User: An arginine sits on a strand of my target, a DUF4387 domain-containing protein from Pseudomonadota, with both hydrophobic and charged neighbors. What does this site want from an 88-residue minibinder?

Target: MTTVPLSSLATVIRSKNAGPFLLTFDVMFEDAAHFDTVWESGRFTKPAMAELFGVEENAITSIFAVPRGQAIKVTMRRQLPQGKLGESDMYGCQQHAPLLDLAIPLRVA

Starting binder: SYNEPRRPLTEEERREAERLIREAERLTKEIRAGLSPEKLERMSKLIHRAVKIVRHSTPEANYLVRRVSRLLDANWELAMAFDAAEAQ

Modelled complex:
């Protein structure tokens, strides 16, 4: 099975504060086929995200897609009250860093 | 990709990013006045083009990065509003 990193398929990977206790992660795609591949990959489930971020499964409070925006949103409880901002630069390795290298299986077209 | 080294924008890249951002900002206002799937798709394409220009920039272009970030927020909100309207 061939895999590629999420960062090679997604145009935007960023994190944001959602109030003092939650973080959200946005993953957005220019290419609809890349969105479909990633959304259908089984990598965006609560167990998979919990494993990726090293948190309890119940810390992943929601995962959903907005297909019209070709976007996936993951919401997670903050593990430490460190005051990190959820609106980090979309181009740094910050709170969303584990997503950058998430292995996404490619379908044979 | 996200792992490319940061570099300053060329003048041409700066002008193109500014053009894309202005047009996306204009479309945002139009879509808020009346939801349109065609305009939302065009807005998304403009934003993603701008992202590709600025995502590796150095801090002197942060004023553009902030505008793109706000456009991504707006695009997300409008896409959700469209989905909510269709669910009715």
């Amino acid at each position: 099975m061939t895999t590629v990193p999420l960062s090679s398929l997604a145009t935007v990977i960023r994190s944001k504060n959602a109030g003092p206790f939650l973080l959200t992660f946005d993953v957005m795609f220019e290419d609809a086929a890349h969105f479909d591949t990633v959304w259908e990959s089984g990598r965006f489930t609560k167990p998979a995200m919990a494993e990726l971020f090293g948190v309890e499964e119940n810390a992943i409070t929601s995962i959903f897609a907005v297909p019209r925006g070709q976007a996936i949103k993951v919401t997670m409880r903050r593990q430490l009250p460190q005051g990190k901002l959820g609106e980090s630069d979309m181009y740094g390795c910050q709170q969303h860093a584990p997503l950058l290298d998430l292995a996404i299986p490619l379908r044979v077209a | 990709s996200y792992n490319e080294p940061r570099r300053p924008l060329t003048e041409e890249e700066r002008r193109e990013a500014e053009r894309l951002i202005r047009e996306a900002e204009r479309l945002t206002k139009e879509i808020r006045a009346g939801l349109s799937p065609e305009k939302l798709e065009r807005m998304s394409k403009l934003i993603h083009r701008a992202v590709k220009i600025v995502r590796h920039s150095t801090p002197e272009a942060n004023y553009l990065v902030r505008r793109v970030s706000r456009l991504l927020d707006a695009n997300w909100e409008l896409a959700m509003a469209f989905d909510a309207a269709e669910a009715q």

Expert: We can compare swaps in the binder, judging each against the running best. All structures here are predicted, and the binding outcomes are computed from them rather than measured.

User: Binder Leu72, on helix 3, rests against target Val12, Arg14, Met28 and Met90. What does Leu72Arg do?

Expert: The variant is expected to be a far weaker binder. No reliable pose emerges, probably because a positive charge fits poorly in a largely hydrophobic patch beside Arg14.

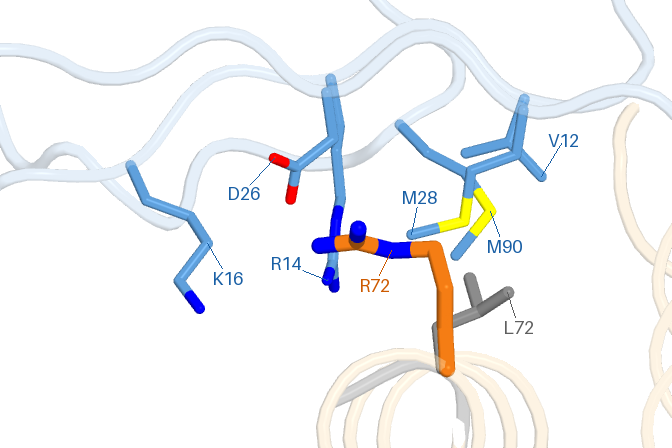
Leu72Arg laid onto the earlier pose, with the old side chain gray, the new one orange, and target Val12, Arg14, Met28 and Met90 blue. Throughout, dashed lines are the polar contacts of just the one model drawn; the text counts only contacts that most of the models share.

User: Binder His48, on helix 2, hydrogen-bonds to target Thr11 and touches Met28, Phe29 and Glu30. And His48Asn?

Expert: That is computed to be highly unfavorable, leaving the binder's placement uncertain. Asparagine may be too small to supply both the ring's packing and its hydrogen bond.

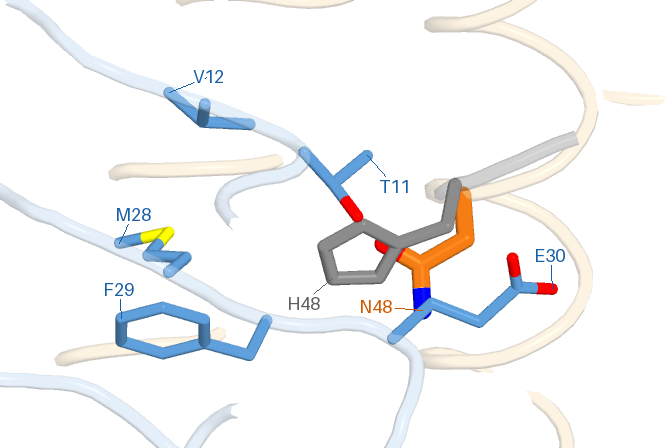
His48Asn with target Thr11, Met28, Phe29 and Glu30.

User: What about Asp73Tyr? This helix 3 aspartate forms salt bridges with target Arg14 and Lys16.

Expert: A much weaker binder is expected, with no dependable pose. Losing the charge pairing while adding a bulky ring is the likely cause.

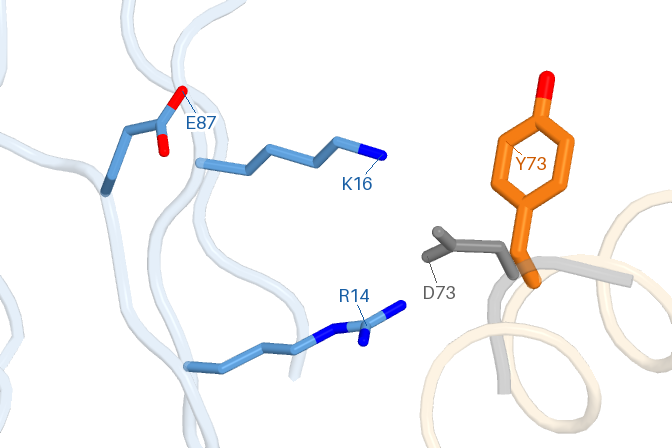
Asp73Tyr with target Arg14, Lys16 and Glu87.

User: Binder Arg55, on helix 2, only grazes target Ala10 and Thr11. How does Arg55Ile fare?

Expert: It is computed to be unfavorable. Isoleucine brushes target Met90 and Tyr91 instead, but such faint contacts don't explain the decline.

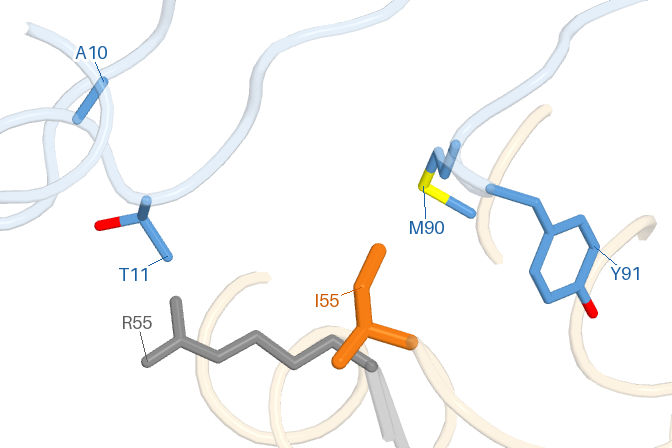
Arg55Ile with target Ala10, Thr11, Met90 and Tyr91.

User: And Arg55Glu, at that same lightly touching position?

Expert: This one is expected to be a far weaker binder, and it cannot be placed reliably. Repulsion from acidic target residues is one possibility.

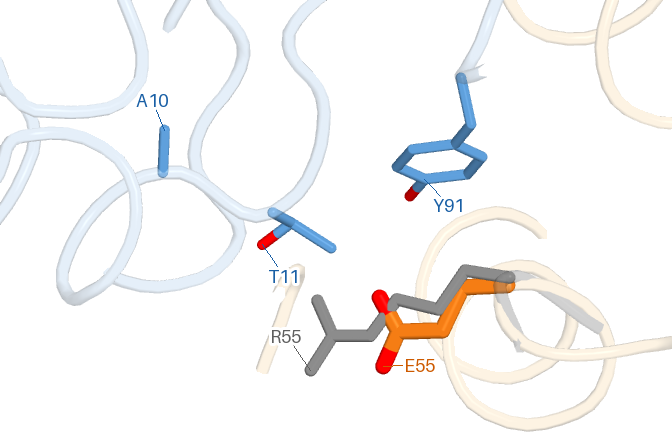
Arg55Glu with target Ala10, Thr11 and Tyr91.

User: Binder Tyr2, in a loop, hydrogen-bonds to the backbone of target Thr11 and Ile13 and touches Val12 and Leu100. What happens with Tyr2Asn?

Expert: Predicted binding is about the same. Asparagine makes no lasting contact, suggesting that the tyrosine's interactions are dispensable.

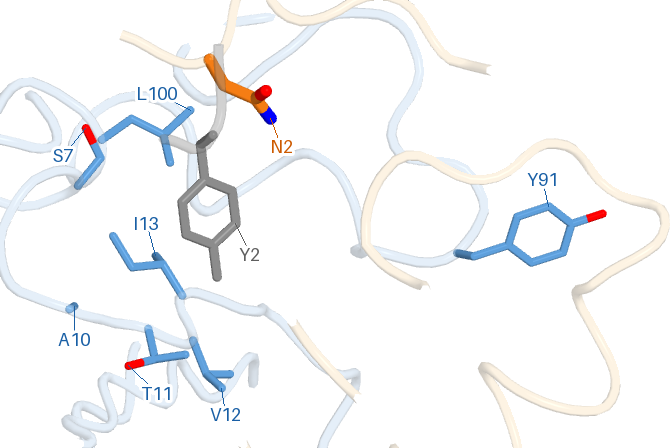
Tyr2Asn with target Thr11, Val12, Ile13 and Leu100.

User: How about Leu72Ile, at the leucine against target Val12, Arg14, Met28 and Met90?

Expert: The swap is computed to be favorable, so this design replaces the start as the running best. Isoleucine keeps those contacts except Met90. Binder Trp76 gains packing and a hydrogen bond with target Asp26, while binder Asp83 loses its salt bridge to target Arg68. Branching nearer the backbone may fit this patch better.

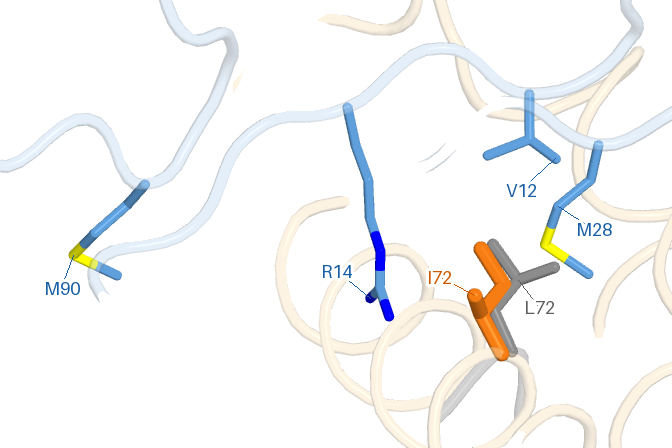
Leu72Ile with target Val12, Arg14, Met28 and Met90.

User: Binder Asp83, on helix 3, now just skims target Val66 and Arg68. What of Asp83Pro?

Expert: It is computed to be neutral. Proline grazes Arg68, binder Glu86 loses its salt bridge there, and binder Arg6 gains packing against target Tyr91. Proline usually disrupts helices, but perhaps matters less near the chain's end.

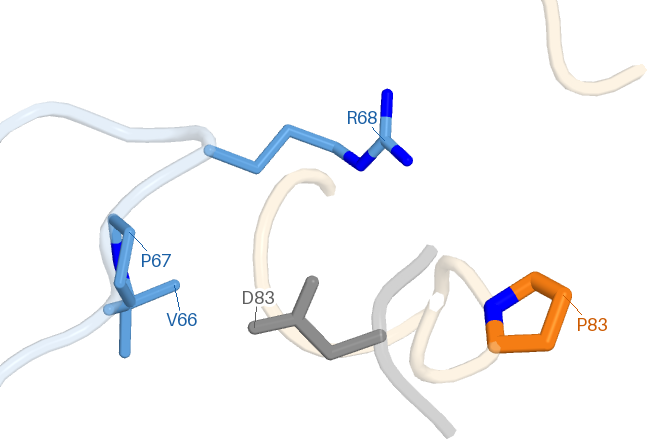
Asp83Pro with target Val66, Pro67 and Arg68.

User: On the same helix, Phe82 leans on target Arg68. Does Phe82Trp change anything?

Expert: Little change in binding is expected. Tryptophan keeps the contact, although binder Leu40 loses its own with Arg68. Either ring seems to serve.

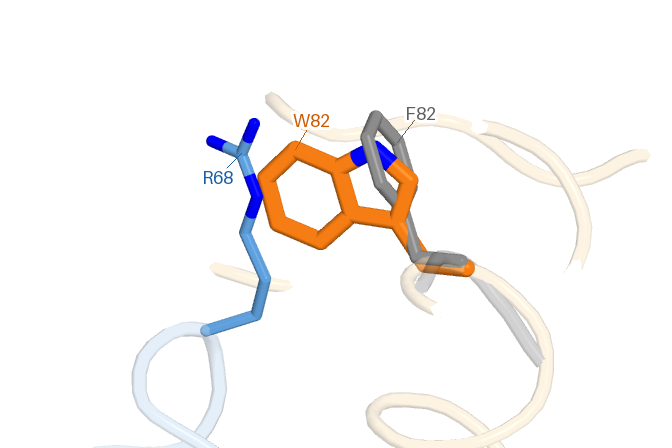
Phe82Trp with target Arg68.

User: Binder Asn62, also on helix 3, has no consistent target contact. And Asn62Asp?

Expert: The computed effect is neutral, despite a new hydrogen bond to target Tyr91 and packing there by binder Arg6. The cost of taking aspartate out of water may offset those gains.

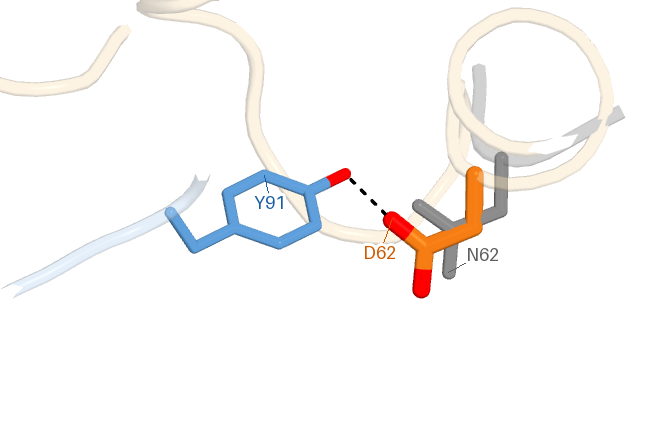
Asn62Asp with target Tyr91.

User: What does Ile72Thr do, where isoleucine meets target Val12, Arg14 and Met28?

Expert: It is computed to be strongly unfavorable. Threonine loses Val12, while binder Asp73 approaches the like-charged target Asp26 and binder Val65 meets target Tyr91. Threonine branches as isoleucine does, so hydrophobic bulk is probably needed too.

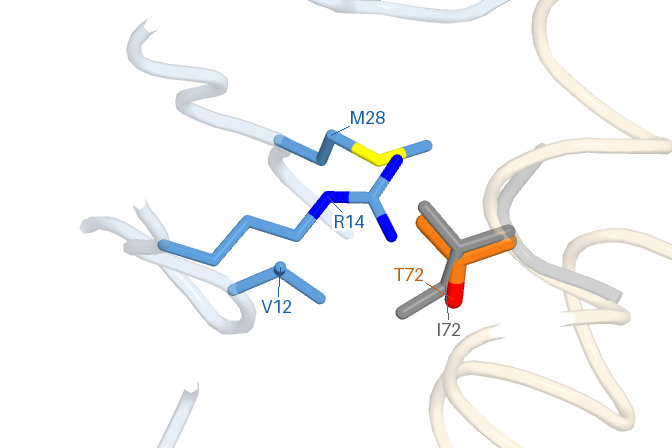
Ile72Thr with target Val12, Arg14 and Met28.

User: Binder Ser44, on helix 2, makes no persistent contact. How does the Ser44Arg trial go?

Expert: A stronger binder is expected, and the swap joins Leu72Ile in the running best. Arginine lies against target Gly69 and Gln70, hydrogen-bonding to Gln70 and the Arg68 backbone. Its reach likely helps. Elsewhere, binder Asn75 bonds to the Gly69 backbone and binder Arg6 settles against target Tyr91, though binder Asp73 nears target Asp26.

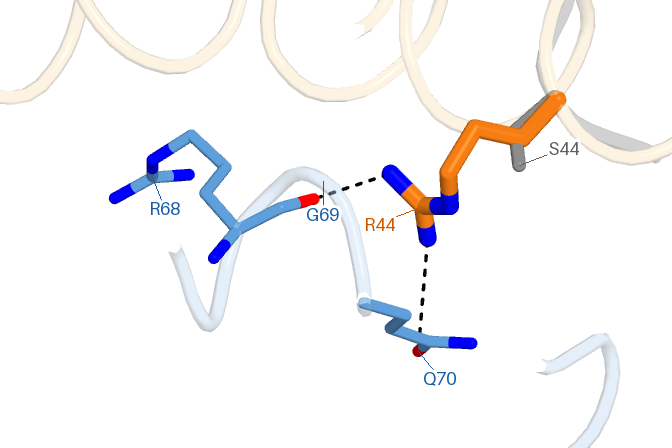
Ser44Arg with target Arg68, Gly69 and Gln70.

User: With that arginine spanning target Arg68 to Gln70, what follows from Arg44Asn?

Expert: The variant is expected to be a weaker binder. Asparagine bonds only to the target Gly69 backbone. Binder Asn75 loses its contacts with target Met28 and Gly69, and binder Arg6 its packing against Tyr91. A shorter side chain apparently cannot cover this edge.

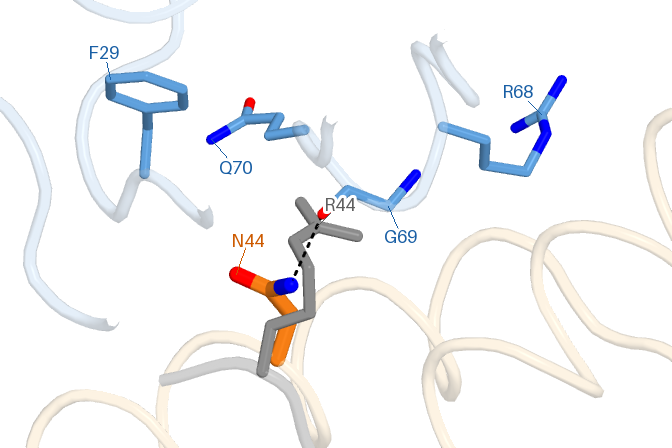
Arg44Asn with target Phe29, Arg68, Gly69 and Gln70.

User: Binder Trp76, on helix 3, contacts target Phe64, Val66, Ala71, Ile72 and Lys73. What about Trp76Leu?

Expert: This is computed to be favorable and is carried into the running best. Leucine sits against target Asp26 and Met28, and binder Met80 gains target Phe64 and Lys73. Binder Arg44 and Asn75 lose their bonds to the target backbone, and Asn75 leaves Met28. The smaller side chain may let the helix seat more snugly.

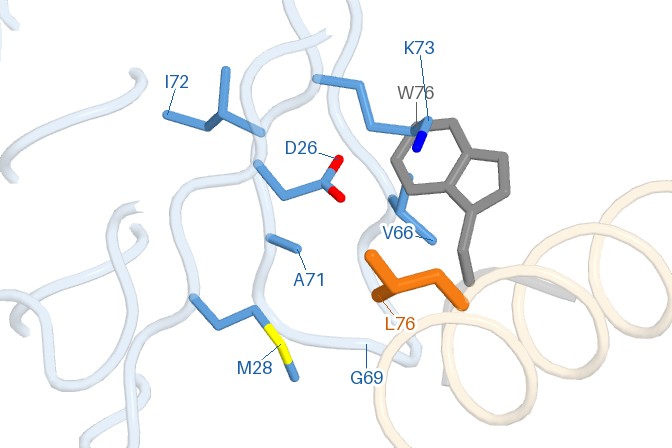
Trp76Leu with target Asp26, Met28, Val66, Ala71 and Lys73.

User: Binder Arg6, in a loop, hydrogen-bonds to the backbone of target Tyr91. And Arg6Ile?

Expert: Expected binding holds roughly level. Isoleucine finds no stable partner, and binder Val65 loses target Met90, so neither contact appears essential.

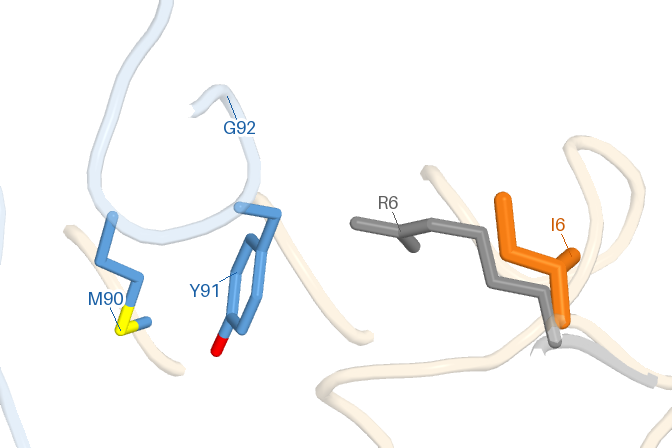
Arg6Ile with target Met90, Tyr91 and Gly92.

User: Binder Glu86, on helix 3, forms a salt bridge with target Arg68. How does Glu86Gln compare?

Expert: It is computed to be neutral, although the contact disappears. A bridge at the helix end may be too exposed to water to contribute much.

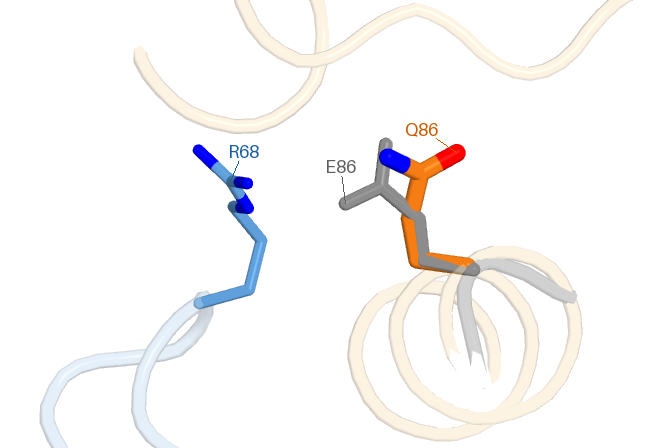
Glu86Gln with target Arg68.

User: And Leu76Gln, where leucine touches target Asp26 and Met28?

Expert: The swap is computed to be unfavorable. Glutamine touches target Val66 and hydrogen-bonds to Lys73, which binder Met80 no longer contacts. Binder Arg44 and Asn75 regain their earlier contacts, suggesting that hydrophobic packing here outweighs added hydrogen bonds.

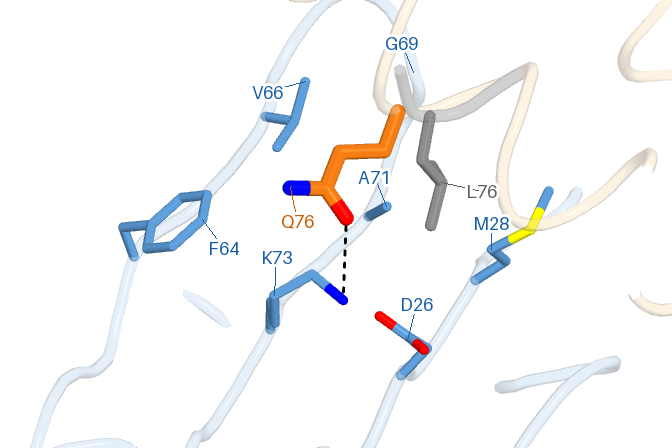
Leu76Gln with target Asp26, Met28, Val66 and Lys73.

User: Which design is best overall?

Expert: Ser44Arg + Leu72Ile + Trp76Leu, which has a confidently predicted interface and is expected to be a far stronger binder than the start.

Its sequence: SYNEPRRPLTEEERREAERLIREAERLTKEIRAGLSPEKLERMRKLIHRAVKIVRHSTPEANYLVRRVSRLIDANLELAMAFDAAEAQ

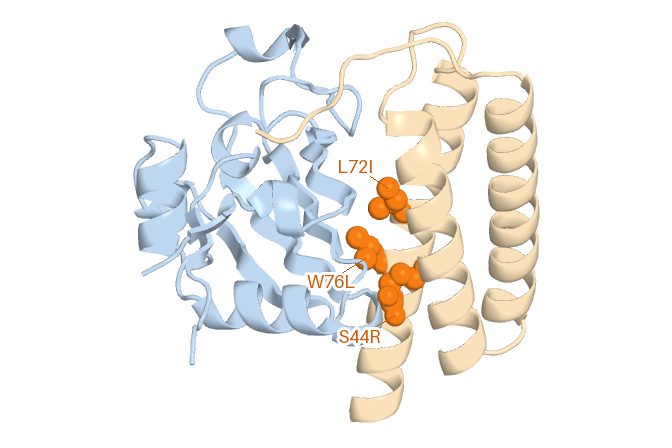
The final complex, with the target pale blue, the binder pale orange and the side chains that differ from the start as orange spheres.

User: So what does this target want?

Expert: The predictions favor medium-sized hydrophobic side chains against the target's strands: isoleucine at binder position 72, over target Val12, Arg14 and Met28, and leucine at 76, with binder Met80 covering target Phe64, Val66 and Lys73. Around that core, they favor binder Asp73 pairing with target Arg14 and Lys16, binder His48 and Arg55 hydrogen-bonding to target Thr11, and a long arginine at binder position 44 reaching target Gly69 and Gln70.

Binder positions 2, 6, 62, 82, 83 and 86 tolerate the swaps tried, none of which is kept. The predictions argue against charged or polar side chains at 72, glutamine or bulky tryptophan at 76, asparagine at 44 or 48, tyrosine at 73, and isoleucine or especially glutamate at 55.